Our target is a DUF7674 family protein from Alphaproteobacteria, or possibly one domain of it: MSAINISFCCHLAFIFPELLSLLEEHLKDNTGEILPHLLMYDYCQLVSNDLGNRPWHKELLHTLEKIYSETDDDISNLIAVSFIESIHFTNDLDNKYTSLLGPKLLKHYNLVFKGYKT

Our starting binder is a nanobody: QVQLQESGGGLVAAGGSLRLSCAASGNISSIRRMGWYRQAPGKERELVASINRLGSITYADSVKGRFTISRDNAKNTVYLAMASLKPEDTAVYYCAALVLTAGRDSARPLNPHDYWGQGTQVTVSS

This is the structural model for those sequences.
């Protein structure tokens, strides 16, 4: 487990209080532990609720775009494999969801799910 | 590690109603989505309705306005209320659950598993 990834999940819930109930429930479900990749999946799914109609959705996605780099760092990997790739599980919302992504995150999603060459 | 038990199927006249139930047991805190699929003879299994852990709901276009999915968290049970039933709704209806578990420091840190009920027959007579 990466302390960097745990810290990032907590930091997101600090700057986006809308995520706090997910963090609290996660801790109850996992005996006080944080599983960063599972928590990021849950964050991704919460954004799909009323997608695009809440200002904090766009702010979160913009924050993730700014932090994300195409280098092989822990936080960028967490964002890519557990937030962005989890968009695939959003029940036909993937077109709307991906329309809200910045260019780096959209490139990653398309590379994995649409077969685009870069 | 998740068990799903469907109930509530049967024979009903066109225009009638049925209510399906799916009770989940086992490792229910790992469930991220529950839903109903159906399969008519000679057709592929298709999504009917789903509800995720956060209450977000999806319906197939063919059932919108006629079917309602709901969840009782205290009973770990998902319901499908079916109204204005048509002969084309005749199918075996399956409850399904998406379970996610986290892997440790792996190339694939999330492990998705689909669990299925045994299915319940719904037959709508004309």

The site is mostly helical. Numbering each chain sequentially, without an antibody scheme, we find the binder's Arg32 in CDR1 and Arg53 in CDR2 facing an acidic patch made of target Glu25, Asp29 and Asp42. Next door, binder Leu54 rests on target Gln45 and Leu46, while CDR3 covers target His37, Leu38 and Tyr41. All the structures and binding effects here are computed estimates that experiments would have to confirm.

We begin with R33S/N52R, and relative to the starting design, predicted binding deteriorates. The binder's Arg33 originally hydrogen-bonds to target Asn91 and the backbone of Phe89, while its Asn52 just grazes target Gln45. The variant cannot be placed reliably on the target, so we cannot tell whether removing one arginine or adding the other does the damage. The starting design remains the current lead.

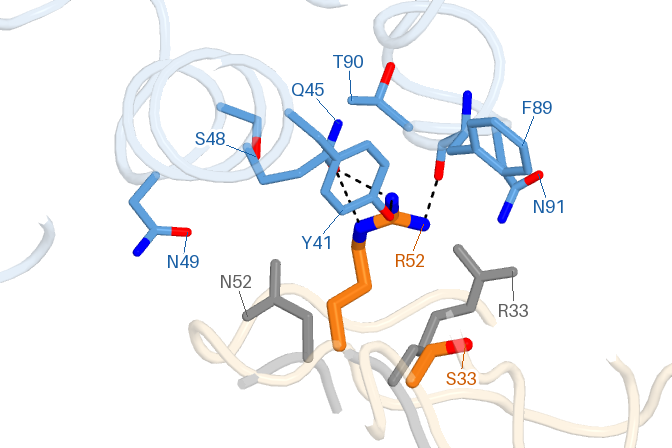
N52R and R33S are shown near target Gln45, Phe89 and Asn91, with old side chains gray, new ones orange and target residues blue. These views use one predicted model apiece and draw its polar contacts as dashes; the text goes by what most predictions agree on, which may be fewer bonds.

With R32H/A102V, the binder is predicted to hold the target less firmly. In the current lead, Arg32 lies against target Leu38 and Tyr41 and pairs with Asp42, and Ala102 brushes target Leu35 and Leu38. A shorter, mostly neutral histidine is unlikely to reproduce that salt bridge, and valine needs more room than alanine. Without a dependable structure, either could be responsible.

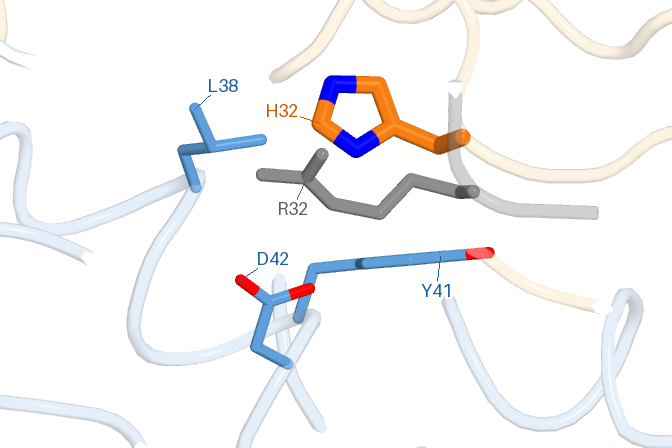
R32H is shown with target Leu38, Tyr41 and Asp42.

Predicted binding under D105E is essentially preserved. The binder's Asp105 only skims target Met1, and glutamate finds no lasting partner. Keeping the same charge at the fringe of the interface apparently matters little, and we stay with the starting design.

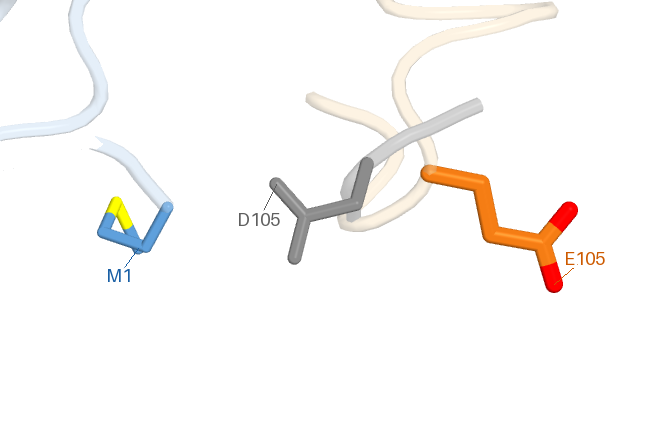
D105E appears beside target Met1.

Next comes R104K/P112F, and against the current lead, computed binding improves. Binder position 104 makes no steady contact as either arginine or lysine. Pro112 makes none either, but Phe112 reaches target Tyr41 and Phe89. Burying an aromatic ring against two others is the likely explanation, although the changes are not tested apart. Both are carried forward.

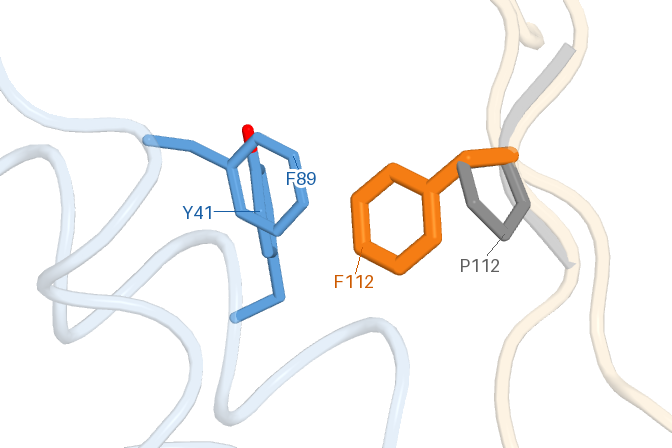
P112F is shown with target Tyr41 and Phe89.

With L54F, the binder is expected to grip the target more firmly. Phenylalanine keeps leucine's contacts with target Gln45 and Leu46 and extends to Leu22 and Asp42, suggesting that the larger ring fills this patch more completely. Elsewhere, binder Arg33 recovers its hydrogen bond to the backbone of target Phe89. This variant becomes the current lead.

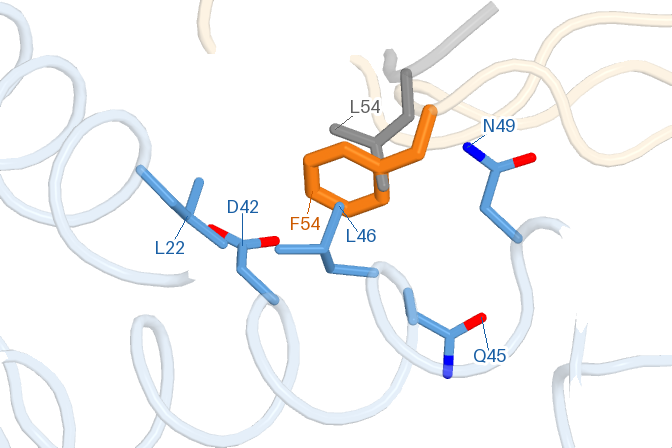
L54F sits among target Leu22, Asp42, Gln45 and Leu46.

Modelled binding under L100V is improved. Leucine and valine both lie against target Leu38 and Tyr41. Farther away, binder Arg33 settles against target Asn91, Thr58 loses its hydrogen bond to that residue, and binder Ser29 leaves target Asp29. These contacts do not readily explain the gain, though the compact valine may let CDR3 sit more comfortably. We keep the change.

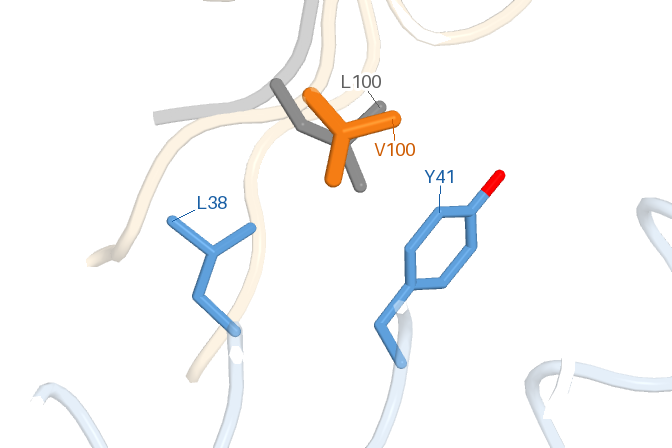
L100V is shown beside target Leu38 and Tyr41.

For S56R/P109L, predicted binding stays about level with the current lead. The binder's Ser56 only grazes target Ser48, Asn49 and Leu93. Arginine presses against all three, hydrogen-bonds to the Thr90 backbone and forms a salt bridge with Asp92. Meanwhile, binder Leu109 keeps proline's contact with target His37 but loses Val81, and binder Arg33 and Arg53 give up contacts with target Asn91 and Asp29, respectively. Gains and losses may cancel, and neither change is kept.

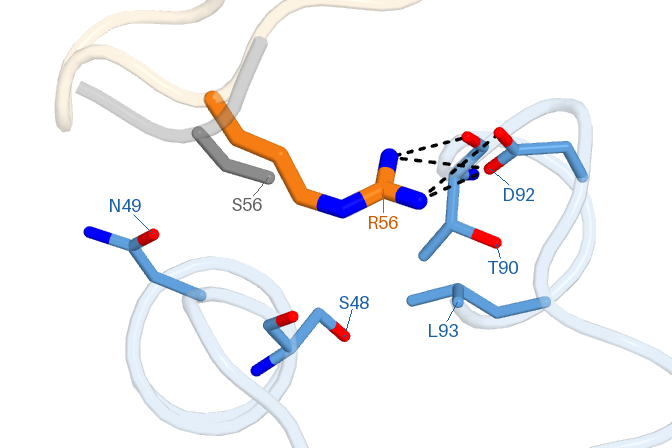
S56R appears with target Ser48, Asn49, Thr90, Asp92 and Leu93.

With T58S, the binder is computed to hold on about as firmly. Threonine nestles against target Asn91 and Asp92 and hydrogen-bonds to the latter, whereas serine retains just the hydrogen bond. Threonine's methyl group therefore seems to contribute little. The current lead stands.

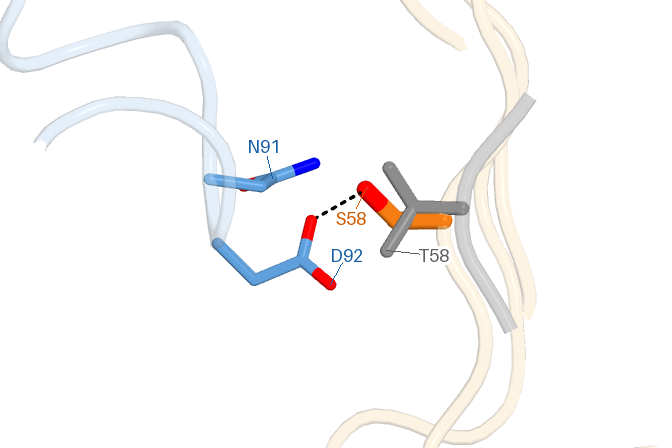
T58S is shown next to target Asn91 and Asp92.

Binding under F54G is predicted to be impaired. Glycine still makes the backbone hydrogen bond to target Asn49, but all the ring's contacts with Leu22, Asp42, Gln45 and Leu46 disappear. Phenylalanine now outperforms both leucine and glycine, which argues that filling this space matters, and it stays.

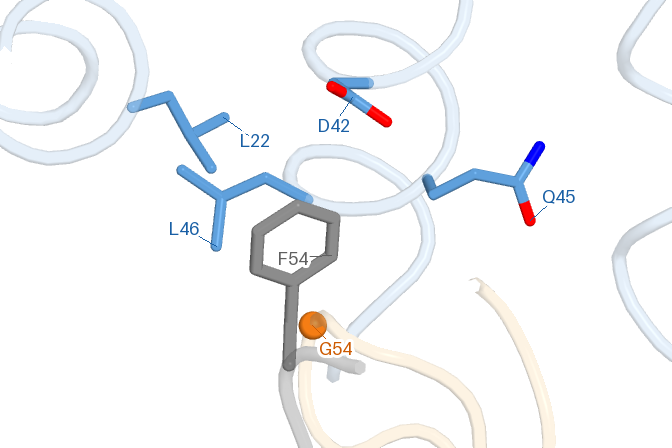
F54G is shown among target Leu22, Asp42, Gln45 and Leu46.

Turning to N52Y/V100L, predicted binding deteriorates sharply relative to the current lead. Binder position 52 trades its hydrogen bond to target Ser48 for contact with Gln45 and Phe89, plus hydrogen bonds to Asn91 and the Phe89 backbone. Yet binder Arg33 slips off target Asn91, and Ala102 off target Leu35. The binder's Leu100 touches the same residues as valine, but undoes an earlier gain. Tyrosine's bulk may add to that cost by displacing its neighbours, so new contacts alone are no guarantee.

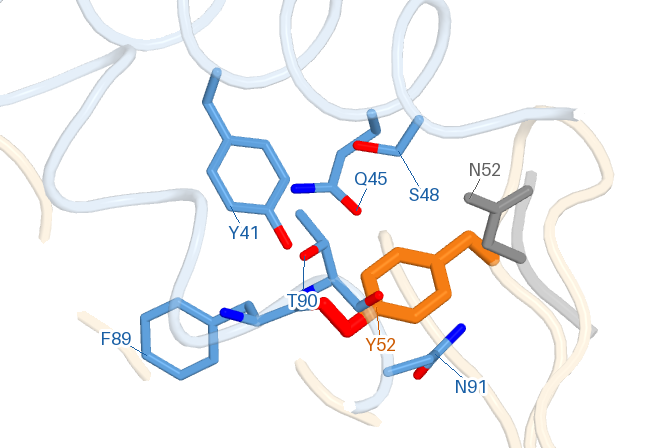
N52Y appears with target Gln45, Ser48, Phe89 and Asn91.

With S50R/R53G/A102V/L110F, the binder is predicted to hold the target far less firmly. In the current lead, Ser50 hydrogen-bonds to target Asn91, Arg53 pairs with the acidic patch, Ala102 meets target Leu35, and Leu110 covers target His37, Leu38 and Tyr41. No trustworthy arrangement emerges for the variant. Glycine cannot make those salt bridges, and the three larger side chains may crowd the interface, but we cannot apportion the blame.

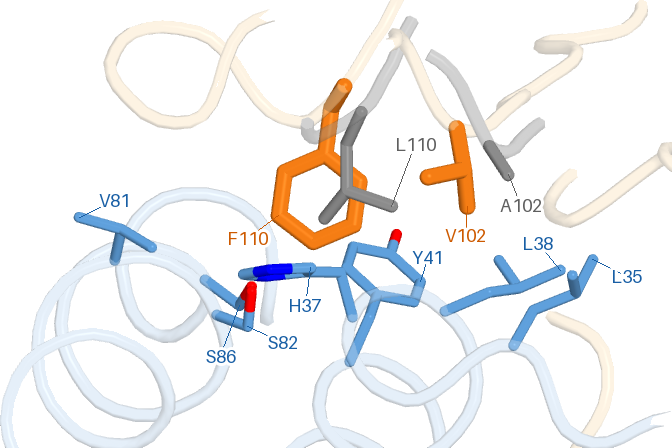
L110F and A102V are shown with target Leu35, His37, Leu38 and Tyr41.

Computed binding under I28V/R33E/N52T/T58K is roughly preserved. Binder position 28 stays out of contact. Glu33 and Thr52 only brush the target, giving up hydrogen bonds to its Phe89 backbone and Ser48, while Lys58 leaves target Asp92 and lies along Asn91 and Leu93. Nearby, binder Ser50 loses its bond to target Asn91, Arg53 loses target Asp29, and Phe54 exchanges target Asp42 for Asn49. Several polar contacts thus seem negotiable, although the current lead is not replaced.

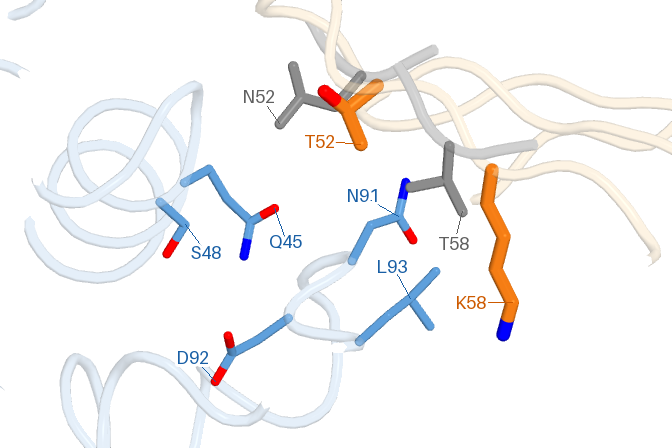
T58K and N52T appear with target Gln45, Ser48, Asn91, Asp92 and Leu93.

For R33E/S56G/R108Q/F112Y, modelled binding falls below that of the current lead. Binder Glu33 again lacks arginine's hydrogen bond, Gly56 merely skims target Asn49, position 108 remains unengaged, and Arg53 parts from target Asp29. The binder's Tyr112 keeps target Phe89 but loses Tyr41. Its added hydroxyl may suit this aromatic patch poorly, though the accompanying changes leave that uncertain.

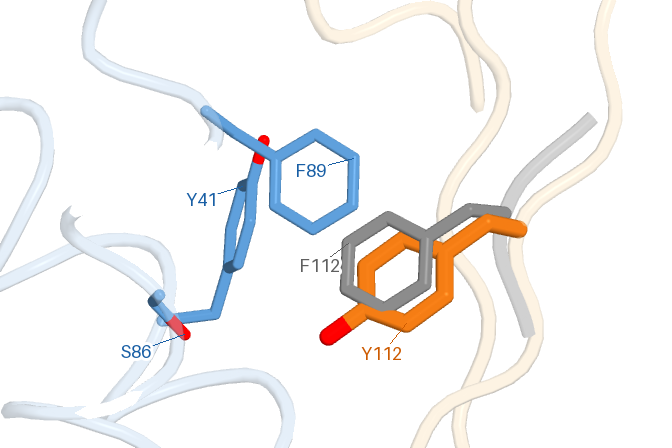
F112Y is shown with target Tyr41, Ser86 and Phe89.

With R32S/R33S/T58S/R108Y, the binder is expected to hold the target more firmly. Its Ser32 gives up the salt bridge to target Asp42, but stays against Tyr41 and now hydrogen-bonds to it. Binder Ser33 disengages, Tyr108 finds no steady partner, and Ser58 bonds to the backbone of target Asp92. Elsewhere, binder Asn52 and Ser56 gain hydrogen bonds to the backbones of target Gln45 and Ser48, and framework Leu47 meets target Asn91, while Arg53 loses target Asp29 and Val100 loses target Leu38. Shedding two long CDR1 arginines may let CDR2 seat more closely, but no single change can claim the credit. All four enter the current lead.

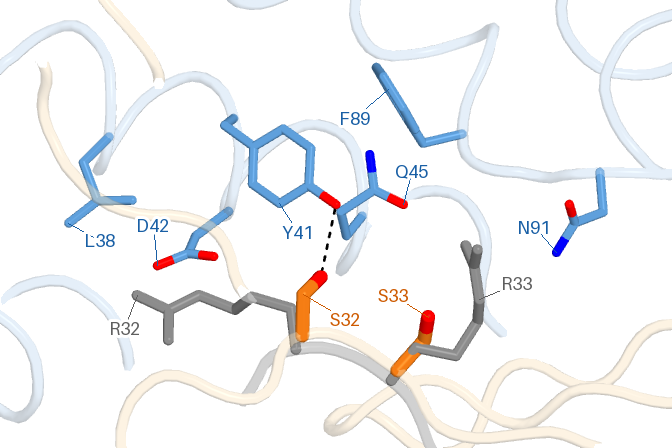
R32S and R33S appear with target Tyr41, Asp42, Phe89 and Asn91.

Predicted binding under S56N/Y59P is impaired. The binder's Asn56 still touches target Ser48 and Asn49, but lacks serine's hydrogen bonds to Ser48. Pro59 loses tyrosine's faint contact with target Asp92, and proline can also distort a strand. Either effect could account for the decline, and neither change is kept.

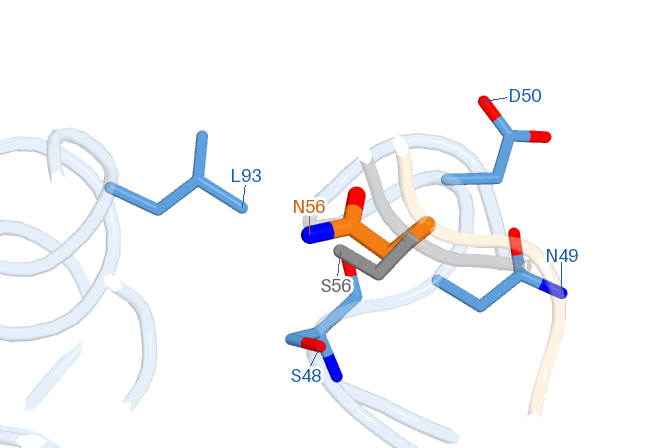
S56N is shown near target Ser48, Asn49, Asp50 and Leu93.

For N52P/R53S/S56E/P109A, computed binding deteriorates greatly against the current lead. These changes replace the residues that hydrogen-bond to target Gln45 and Ser48, the arginine that pairs with Glu25 and Asp42, and the proline resting on His37 and Val81. The variant has no reliable bound structure. Removing a positive charge and adding a negative one plausibly suits this acidic site badly, though the individual effects remain unresolved.

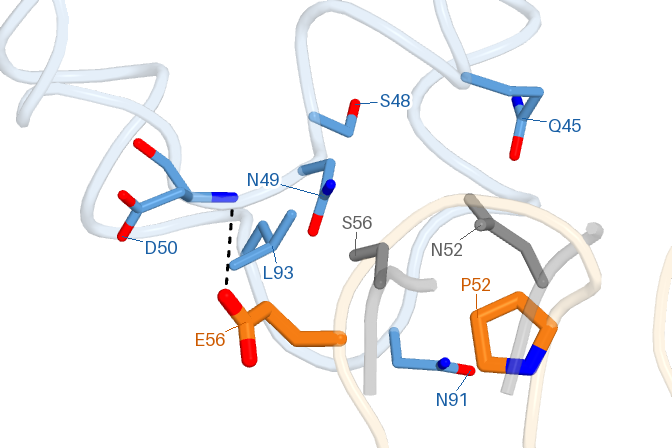
S56E and N52P appear with target Gln45, Ser48, Asn49 and Asp50.

The best design overall therefore carries R32S/R33S/L54F/T58S/V100 in its interface loops, with that valine coming from L100V, together with R104K/R108Y/P112F. It is predicted to bind far better than the start, with a confidently modelled interface, and this is its sequence: QVQLQESGGGLVAAGGSLRLSCAASGNISSISSMGWYRQAPGKERELVASINRFGSISYADSVKGRFTISRDNAKNTVYLAMASLKPEDTAVYYCAALVVTAGKDSAYPLNFHDYWGQGTQVTVSS

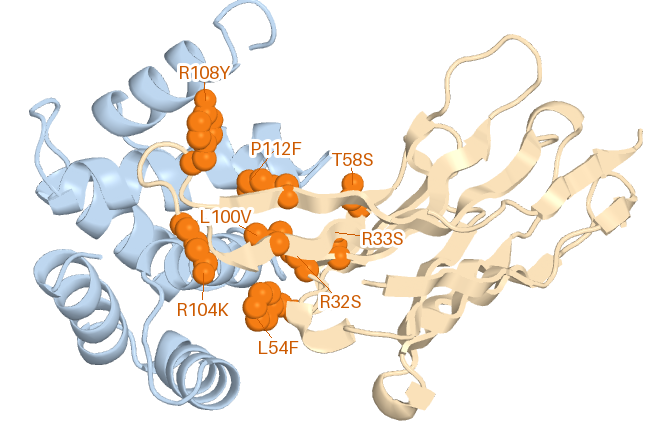
The whole final complex shows the target in pale blue and the binder in pale orange, with side chains that differ from the start as orange spheres.

So what does this target want? The predictions favor hydrophobic coverage in two places. In CDR2, they prefer phenylalanine at binder position 54, spanning target Leu22, Asp42, Gln45 and Leu46. In CDR3, they prefer a compact Val100 on target Tyr41, alongside Leu110 and Pro109 around target His37, and probably Phe112 against target Tyr41 and Phe89. Phe54 and Val100 have the clearest support, because each is tested alone.

Around these, the favored design keeps a positive Arg53 facing target Glu25 and Asp42, and uses small polar side chains at binder positions 32, 50, 52, 56 and 58 to hydrogen-bond with target Tyr41, Gln45, Ser48, Asn91 and Asp92. The CDR1 arginines appear dispensable.

The predictions argue against emptying binder position 54. More tentatively, since these changes come in combinations, they also discourage removing Arg53, placing bulky residues or proline at 52, putting proline at 59, or enlarging Ala102 to valine.